An isoleucine on a helix of the target, a heme-degrading domain-containing protein from Erysipelotrichaceae, lies against the second helix of a 65-residue minibinder. All structures and binding effects described here are computed, and none comes from experimental measurement.

Target sequence: MDYRKYGDSLIMKTVILLSKVNCELMYQYGCKLHDFINSKGKNKYCIQIRLFDKIIYQYVNDACSMDNERWLNRKANSTLYFGMSTNDLYIKNKGSDENLIQKYGLERSKYTFTPGSIPIVLYEQGIVGCISVSGMLPEEDHGMIVDFFQSLNIQTEME

Starting binder sequence: DELAEFLKTLRKLDPDLTSREVRNAIKIFILEFEDNGGKLDEKEFKKLIKKAAKLIEAMRNAPYR

Here is the predicted structure of the unmutated complex.
Amino acid sequence: MDYRKYGDSLIMKTVILLSKVNCELMYQYGCKLHDFINSKGKNKYCIQIRLFDKIIYQYVNDACSMDNERWLNRKANSTLYFGMSTNDLYIKNKGSDENLIQKYGLERSKYTFTPGSIPIVLYEQGIVGCISVSGMLPEEDHGMIVDFFQSLNIQTEME
Amino acid sequence: DELAEFLKTLRKLDPDLTSREVRNAIKIFILEFEDNGGKLDEKEFKKLIKKAAKLIEAMRNAPYR
Repeated sequence: MDYRKYGDSLIMKTVILLSKVNCELMYQYGCKLHDFINSKGKNKYCIQIRLFDKIIYQYVNDACSMDNERWLNRKANSTLYFGMSTNDLYIKNKGSDENLIQKYGLERSKYTFTPGSIPIVLYEQGIVGCISVSGMLPEEDHGMIVDFFQSLNIQTEME
Repeated sequence: DELAEFLKTLRKLDPDLTSREVRNAIKIFILEFEDNGGKLDEKEFKKLIKKAAKLIEAMRNAPYR
């Protein structure tokens, strides 16, 4: 099987694809994502939304500590630096953060490939920010974002 | 066809794969396939199955972050 056939046309990146973006709309999505995660019975989580590097929404529940806030920032930094969800970075880097230092020369204290951050893409314009979650299992952190936007019939993948 | 056989084999090893895990498995297949120069013999295919199963299990067992 020729990998060019698969590599050129089948890899879908996880994003949140929106036709409109502003601070008010993102704040509203943050509040609704909070309600969505809460409705799933999760007791420990935090949420951050950035437009570019400006934090326009952050929620940290009572079970979280500053450690969870640092994980939010580490995930968001990676998504914005690489233009990719941390789930996609995790897979690309074979499930390890070792490449942060060895390949990219980035500090492990500031970055991570741990799932839980997804870029916001404005239709035909490109990446304009990211949405990040911490406090649950990394697969759950990532999955809550995807499931929430899918429940709104918003596209969560692009080429 | 190799992707279909990959997923079939992976589902036999792990019948509880979620739709998101299947999607991750597809990405793993494509990236590892590229890392192997775009061709897989039976030995390489078996290694890819093991790598994918291991990575999916690692994601399930990752510490809270």

That isoleucine is the target's Ile91. The binder's third helix rests on neighbouring target Tyr90, and its C-terminal tail lies along target Met136 to Pro138. Every edit is in the binder, and each variant is compared with the working design, the best one so far.

## Variant 1: positions 24 and 30

With the starting design as the baseline, tyrosine in place of Asn24 and phenylalanine in place of Ile30 sharply lower predicted affinity. Asn24 originally hydrogen bonds to target Asn87 and touches Ile91, while Ile30 rests on target Tyr6, Leu10 and Ile11. The variant cannot be placed reliably on the target. Either ring may be too bulky.

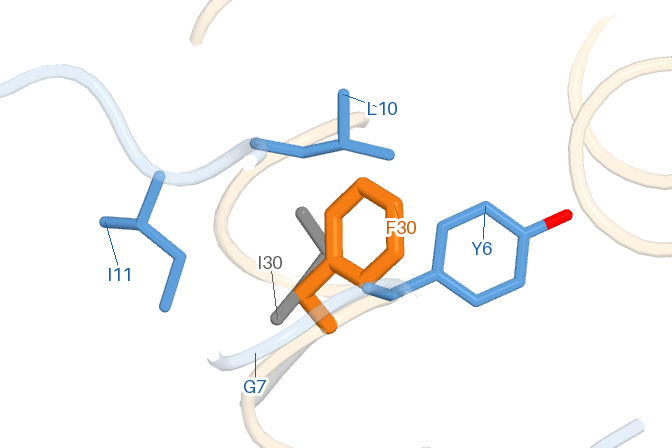
Phenylalanine in place of Ile30, overlaid on the earlier pose near target Tyr6, Leu10 and Ile11, with the old side chain gray, the new one orange and target residues blue. Each close-up shows one of several predicted models, with close polar atoms joined by dashes; a bond that most other predictions lack is treated as absent in the text.

## Variant 2: position 26

For alanine in place of Ile26, computed affinity is similar to that of the working design. Neither residue, on the second helix, keeps a lasting contact with the target. Binder Asp35 loses its salt bridge to target Lys94 at no evident cost.

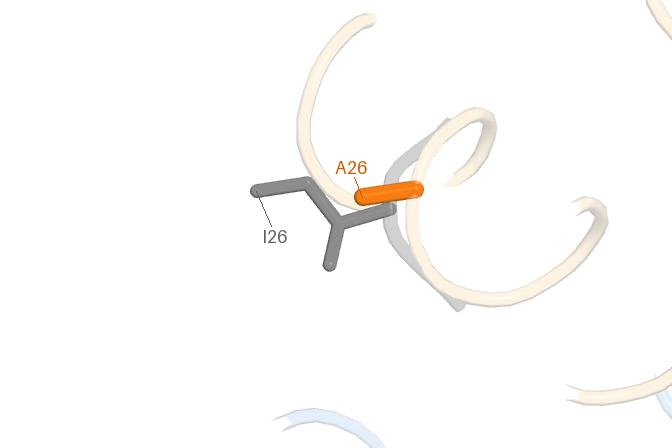
Alanine in place of Ile26, with no target residue near enough to draw.

## Variant 3: position 31

Valine in place of Leu31 is expected to raise affinity. Leucine lies against target Ile91 and Lys92, whereas the shorter valine touches only Lys92. A compact side chain may let the second helix settle more comfortably, though the contacts alone do not explain the gain. This variant becomes the working design.

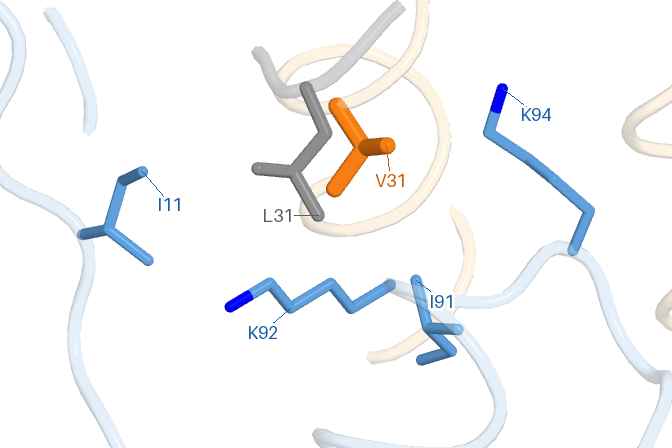
Valine in place of Leu31, beside target Ile91, Lys92 and Lys94.

## Variant 4: positions 58 and 64

Predicted affinity with lysine in place of Ala58 and arginine in place of Tyr64 stands above that of the working design. Alanine, on the third helix, only grazes target Tyr90, but lysine is long enough to hydrogen bond to the backbone of target Gly95. In the tail, arginine keeps tyrosine's contact with target Met136 and gives up Leu137. Binder Met59 also gains contact with target Ile91. The edits cannot be credited separately, and both are carried forward.

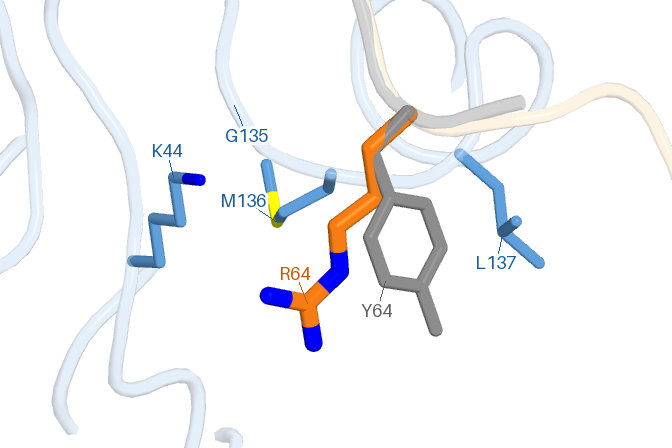
Arginine in place of Tyr64, near target Lys44, Met136 and Leu137.

## Variant 5: position 65

With alanine in place of Arg65, the binder is predicted to hold the target about as before. The terminal residue loses contact with target Thr114 but still touches Trp71, and its backbone keeps hydrogen bonds to target Lys75, Ser134 and Met136. The main chain therefore seems to do most of the anchoring. Arg65 stays.

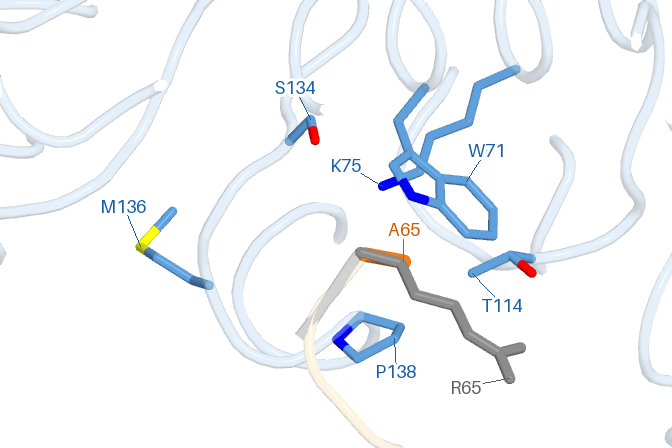
Alanine in place of Arg65, among target Trp71, Lys75, Thr114, Ser134 and Met136.

## Variant 6: position 26

The calculations indicate that tyrosine in place of Ile26 is roughly neutral toward complex formation. Unlike isoleucine, tyrosine reaches target Leu10, touching it and hydrogen bonding to its backbone. These peripheral contacts apparently add little, and Ile26 stays.

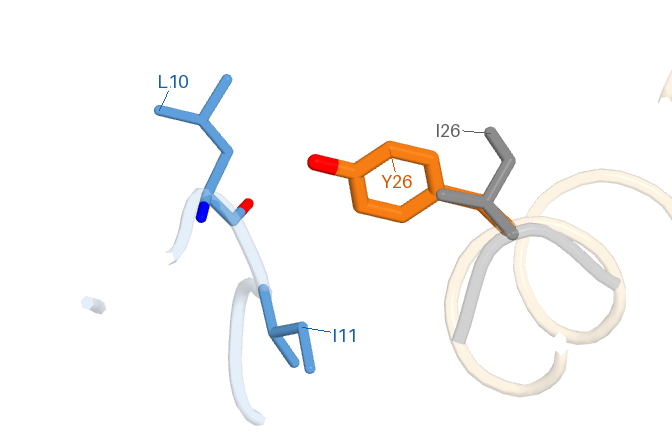
Tyrosine in place of Ile26, beside target Leu10 and Ile11.

## Variant 7: positions 27 and 60

Against the working design, leucine in place of Lys27 and tyrosine in place of Arg60 greatly reduce predicted affinity. Lys27 forms a salt bridge with target Asp88 and hydrogen bonds to Thr14 and the Met12 backbone. Leucine can only lean on target Ile11, Asp88 and Ile91, and binder Arg23 leaves target Glu157 to take over lysine's polar partners. Position 60 trades a glancing contact with target Leu137 for packing against Glu139. Losing the lysine is a plausible cause, but it is not isolated.

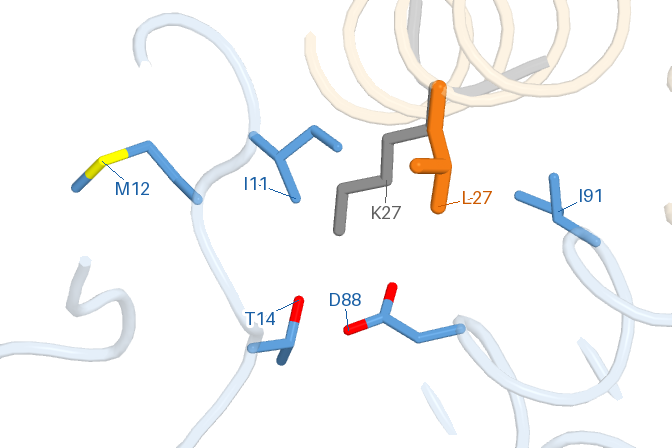
Leucine in place of Lys27, among target Met12, Thr14, Asp88 and Ile91.

## Variant 8: position 3

For aspartate in place of Leu3, modelled affinity is about the same. Leucine, on the first helix, only brushes target Leu10, while aspartate pairs with target Lys5 and hydrogen bonds to Tyr6. Binder Ile30 shifts from target Leu10 to Ser9. The new polar bonds may merely repay the cost of shedding water, and the edit is not kept.

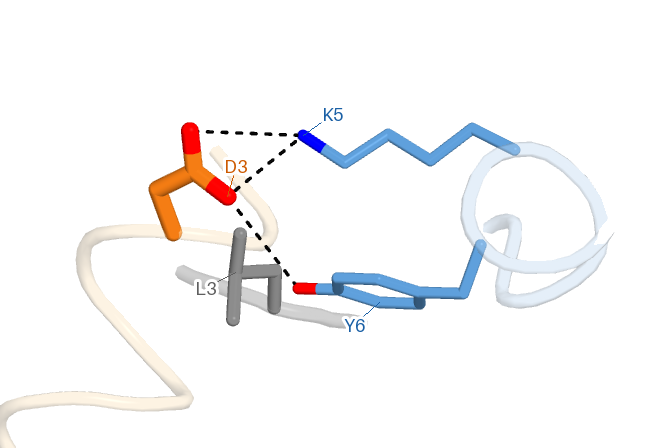
Aspartate in place of Leu3, near target Lys5 and Tyr6, with the old binder overlaid on the new pose.

## Variant 9: positions 26 and 30

Arginine in place of Ile26 and alanine in place of Ile30 are expected to leave affinity largely intact. Arginine adds a salt bridge to target Asp8, while alanine gives up Leu10 and scarcely reaches Ile11. Binder Arg23 switches from target Glu157 to Asp147. Gain and loss may cancel, or both may be small. Neither edit is retained.

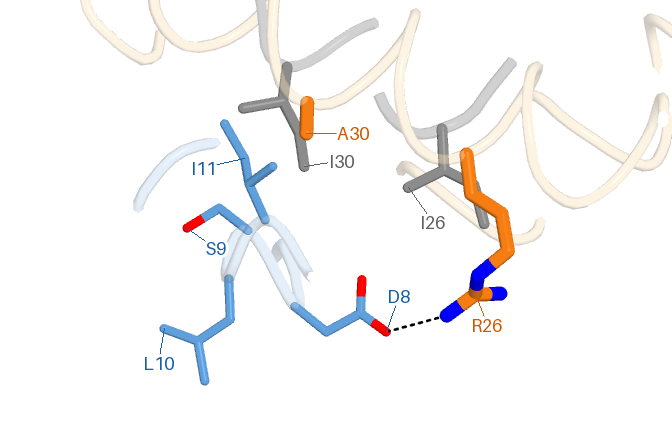
Arginine in place of Ile26 and alanine in place of Ile30, near target Asp8, Leu10 and Ile11.

## Variant 10: positions 1 and 35

Predicted affinity with tyrosine in place of Asp1 and glutamate in place of Asp35 falls below that of the working design. Position 1 stays clear of the target, and glutamate preserves the salt bridge to target Lys94, so the edited residues offer no clear explanation. Elsewhere, binder Lys27 loses its bond to the target's Met12 backbone, which may contribute.

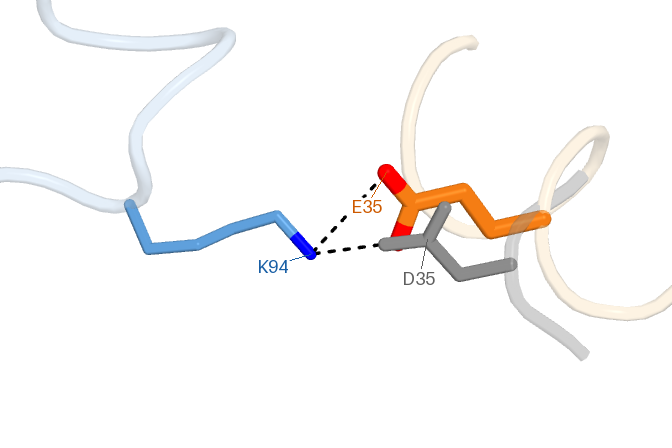
Glutamate in place of Asp35, beside target Lys94.

## Variant 11: position 24

With lysine in place of Asn24, the binder is predicted to hold the target far more loosely. Lysine still touches target Ile91 and gains a salt bridge with Glu139, but the hydrogen bond to Asn87 disappears. Together with variant 1, this suggests that the position suits a short polar side chain, which a new charge pair cannot replace.

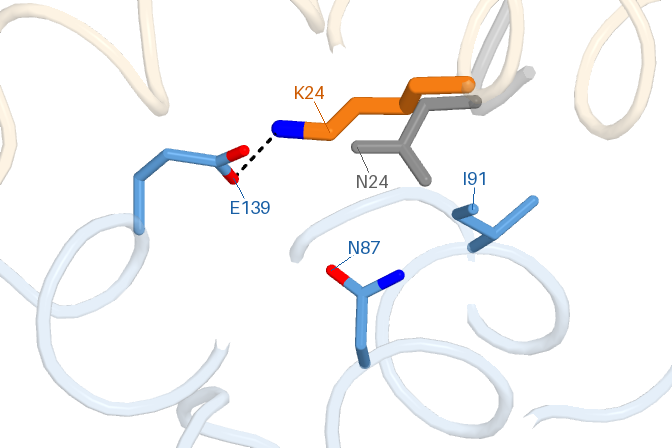
Lysine in place of Asn24, among target Asn87, Ile91 and Glu139.

## Variant 12: position 59

The calculations indicate that tyrosine in place of Met59 strongly disfavors complex formation. Methionine, on the third helix, fits against target Tyr90 and Ile91. Tyrosine keeps Tyr90, leaves Ile91, reaches Pro115 and Glu139, and hydrogen bonds to Asn87. Despite these additions, a rigid ring probably fits less well than a flexible chain, and it may disturb binder Asn24, which also uses target Asn87.

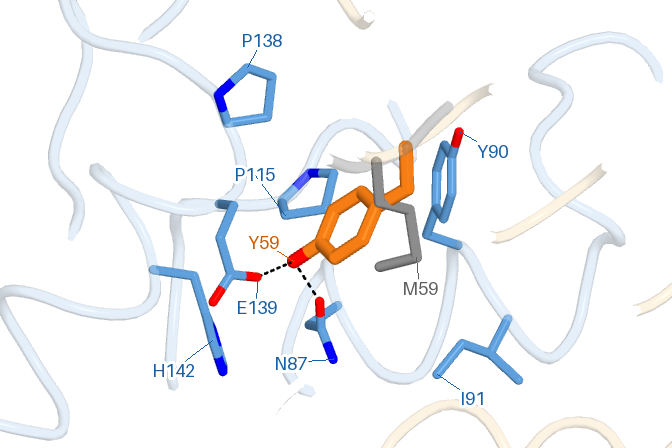
Tyrosine in place of Met59, among target Asn87, Tyr90, Ile91, Pro115 and Glu139.

## Variant 13: positions 20 and 62

Relative to the working design, alanine in place of Arg20 and histidine in place of Ala62 lower predicted affinity. Alanine forfeits arginine's salt bridges to target Glu139 and Asp147, and binder Glu21 now sits near the like-charged Glu139. Histidine, in the tail, keeps target Pro138 and adds Tyr90. Leaving the acidic patch unpaired may be the cost, although histidine could share responsibility.

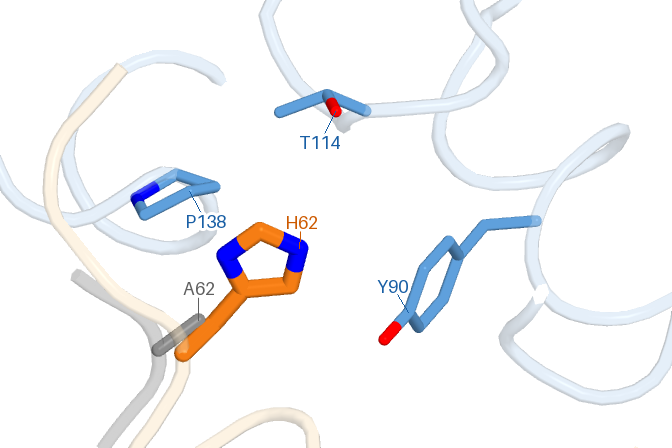
Histidine in place of Ala62, near target Tyr90, Thr114 and Pro138.

## Variant 14: positions 3 and 7

For isoleucine in place of Leu3 and methionine in place of Leu7, computed affinity is similar. Only a faint contact between Leu3 and target Leu10 is lost, and neither new residue engages the target consistently. The first helix appears tolerant of these hydrophobic exchanges, and both leucines stay.

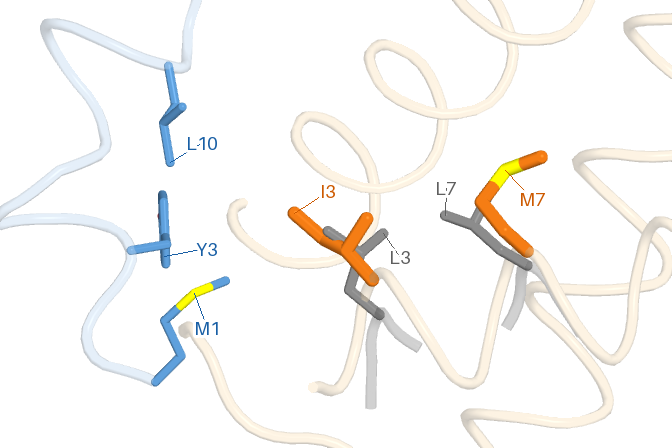
Isoleucine in place of Leu3 and methionine in place of Leu7, with target Met1, Tyr3 and Leu10.

## Variant 15: position 20

Histidine in place of Arg20 is expected to leave affinity about level. Arginine's salt bridges go, but histidine hydrogen bonds to target Asp147, keeps Gly143 and adds Val146. Binder Glu21 again approaches target Glu139, so that repulsion alone is unlikely to explain variant 13. A polar side chain that reaches the patch seems sufficient. Arg20 stays.

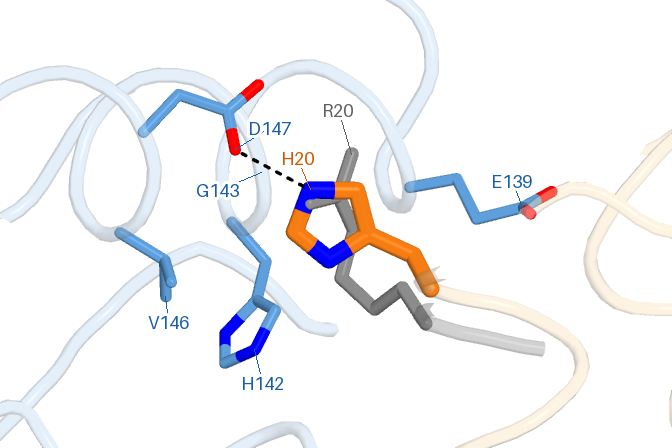
Histidine in place of Arg20, near target Glu139, Gly143, Val146 and Asp147.

## Variant 16: positions 28 and 64

Predicted affinity with aspartate in place of Ile28 and tryptophan in place of Arg64 stands far below that of the working design. Isoleucine covers target Ile91, which aspartate hardly reaches. Tryptophan extends the tail's contact from target Met136 to Gly135 and Leu137. A charge beside hydrophobic Ile91 is a likely penalty, but the large ring may also matter.

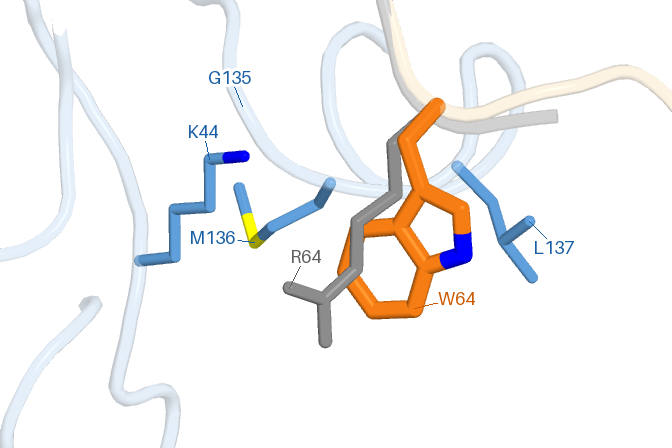
Tryptophan in place of Arg64, near target Gly135, Met136 and Leu137.

## Variant 17: positions 32 and 63

With proline in place of Glu32 and leucine in place of Pro63, the binder is predicted to bind much more weakly. Glu32 lies along target Lys94 and pairs with its charge, whereas proline makes no lasting contact. Position 63 only skims target Pro138 either way. Binder Ile28 and Asp35 also lose their target partners, consistent with proline distorting the second helix, though the edits are not separated.

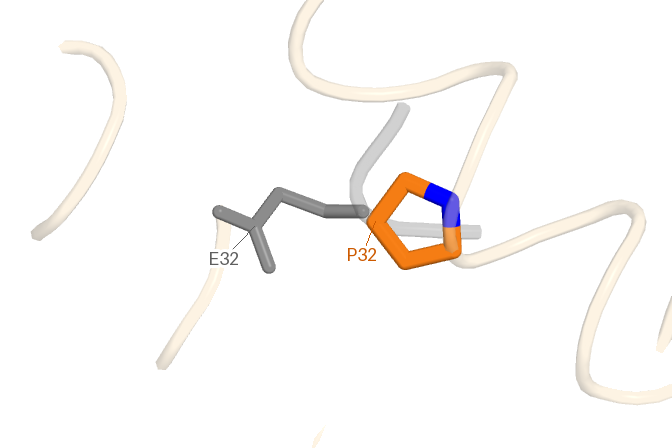
Proline in place of Glu32, with the old binder overlaid on the new pose and no target residue near enough to draw.

## Variant 18: positions 4 and 64

The calculations indicate that valine in place of Ala4 and leucine in place of Arg64 disfavor complex formation. Position 4 remains off the interface, while leucine touches target Leu137 as well as Met136. As in variant 16, more hydrophobic contact at position 64 accompanies a poorer prediction. Arginine may suit it better, but it is never edited alone.

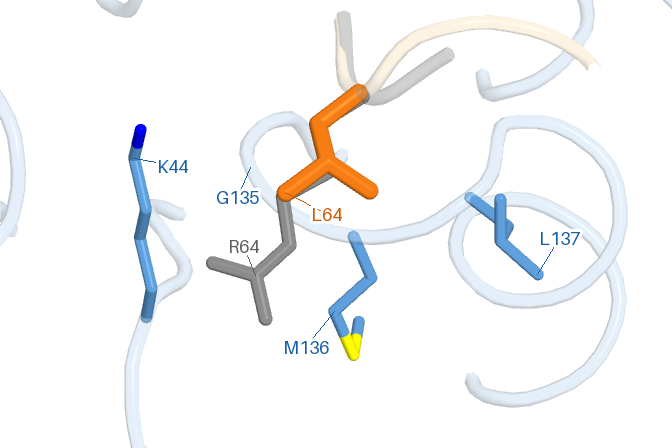
Leucine in place of Arg64, near target Lys44, Met136 and Leu137.

## The final design

The best design overall is variant 4, carrying valine in place of Leu31, lysine in place of Ala58 and arginine in place of Tyr64. It is predicted to bind far better than the start, with a confidently modelled interface in which Val31 now rests on target Lys94.

Final binder sequence: DELAEFLKTLRKLDPDLTSREVRNAIKIFIVEFEDNGGKLDEKEFKKLIKKAAKLIEKMRNAPRR

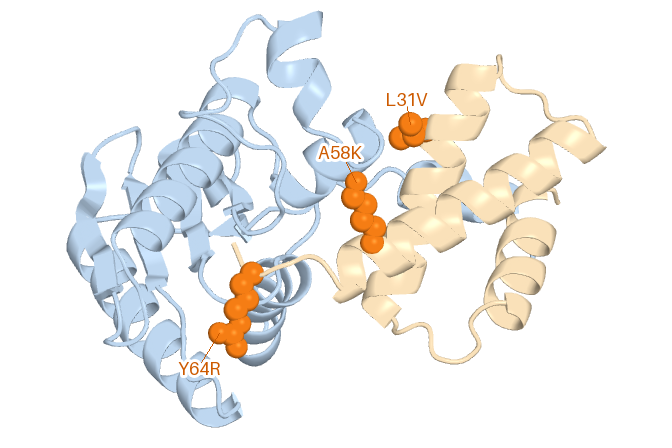
The whole final complex, with the target pale blue, the binder pale orange and side chains that differ from the start as orange spheres.

## What this target wants

The predictions favor moderately sized hydrophobic side chains around target Tyr90, Ile91 and Lys94: binder Ile28, Met59 and a compact Val31. Around these, they favor matched polar groups, with Asn24 for target Asn87, Lys27 for Asp88 and Thr14, Glu32 for Lys94, and arginine or histidine at position 20 for Asp147. Lys58 and Arg64 are favored as a pair, and the last residue appears to anchor mainly through its backbone. Binder positions 3, 7 and 26 tolerate the changes tried.

The clearest things to avoid are lysine at position 24 and tyrosine at 59, both of which make new contacts yet sharply lower predicted affinity. Paired edits also caution against rings at 24 and 30, leucine at 27, aspartate at 28, proline in the second helix, and alanine at 20 or a hydrophobic residue at 64.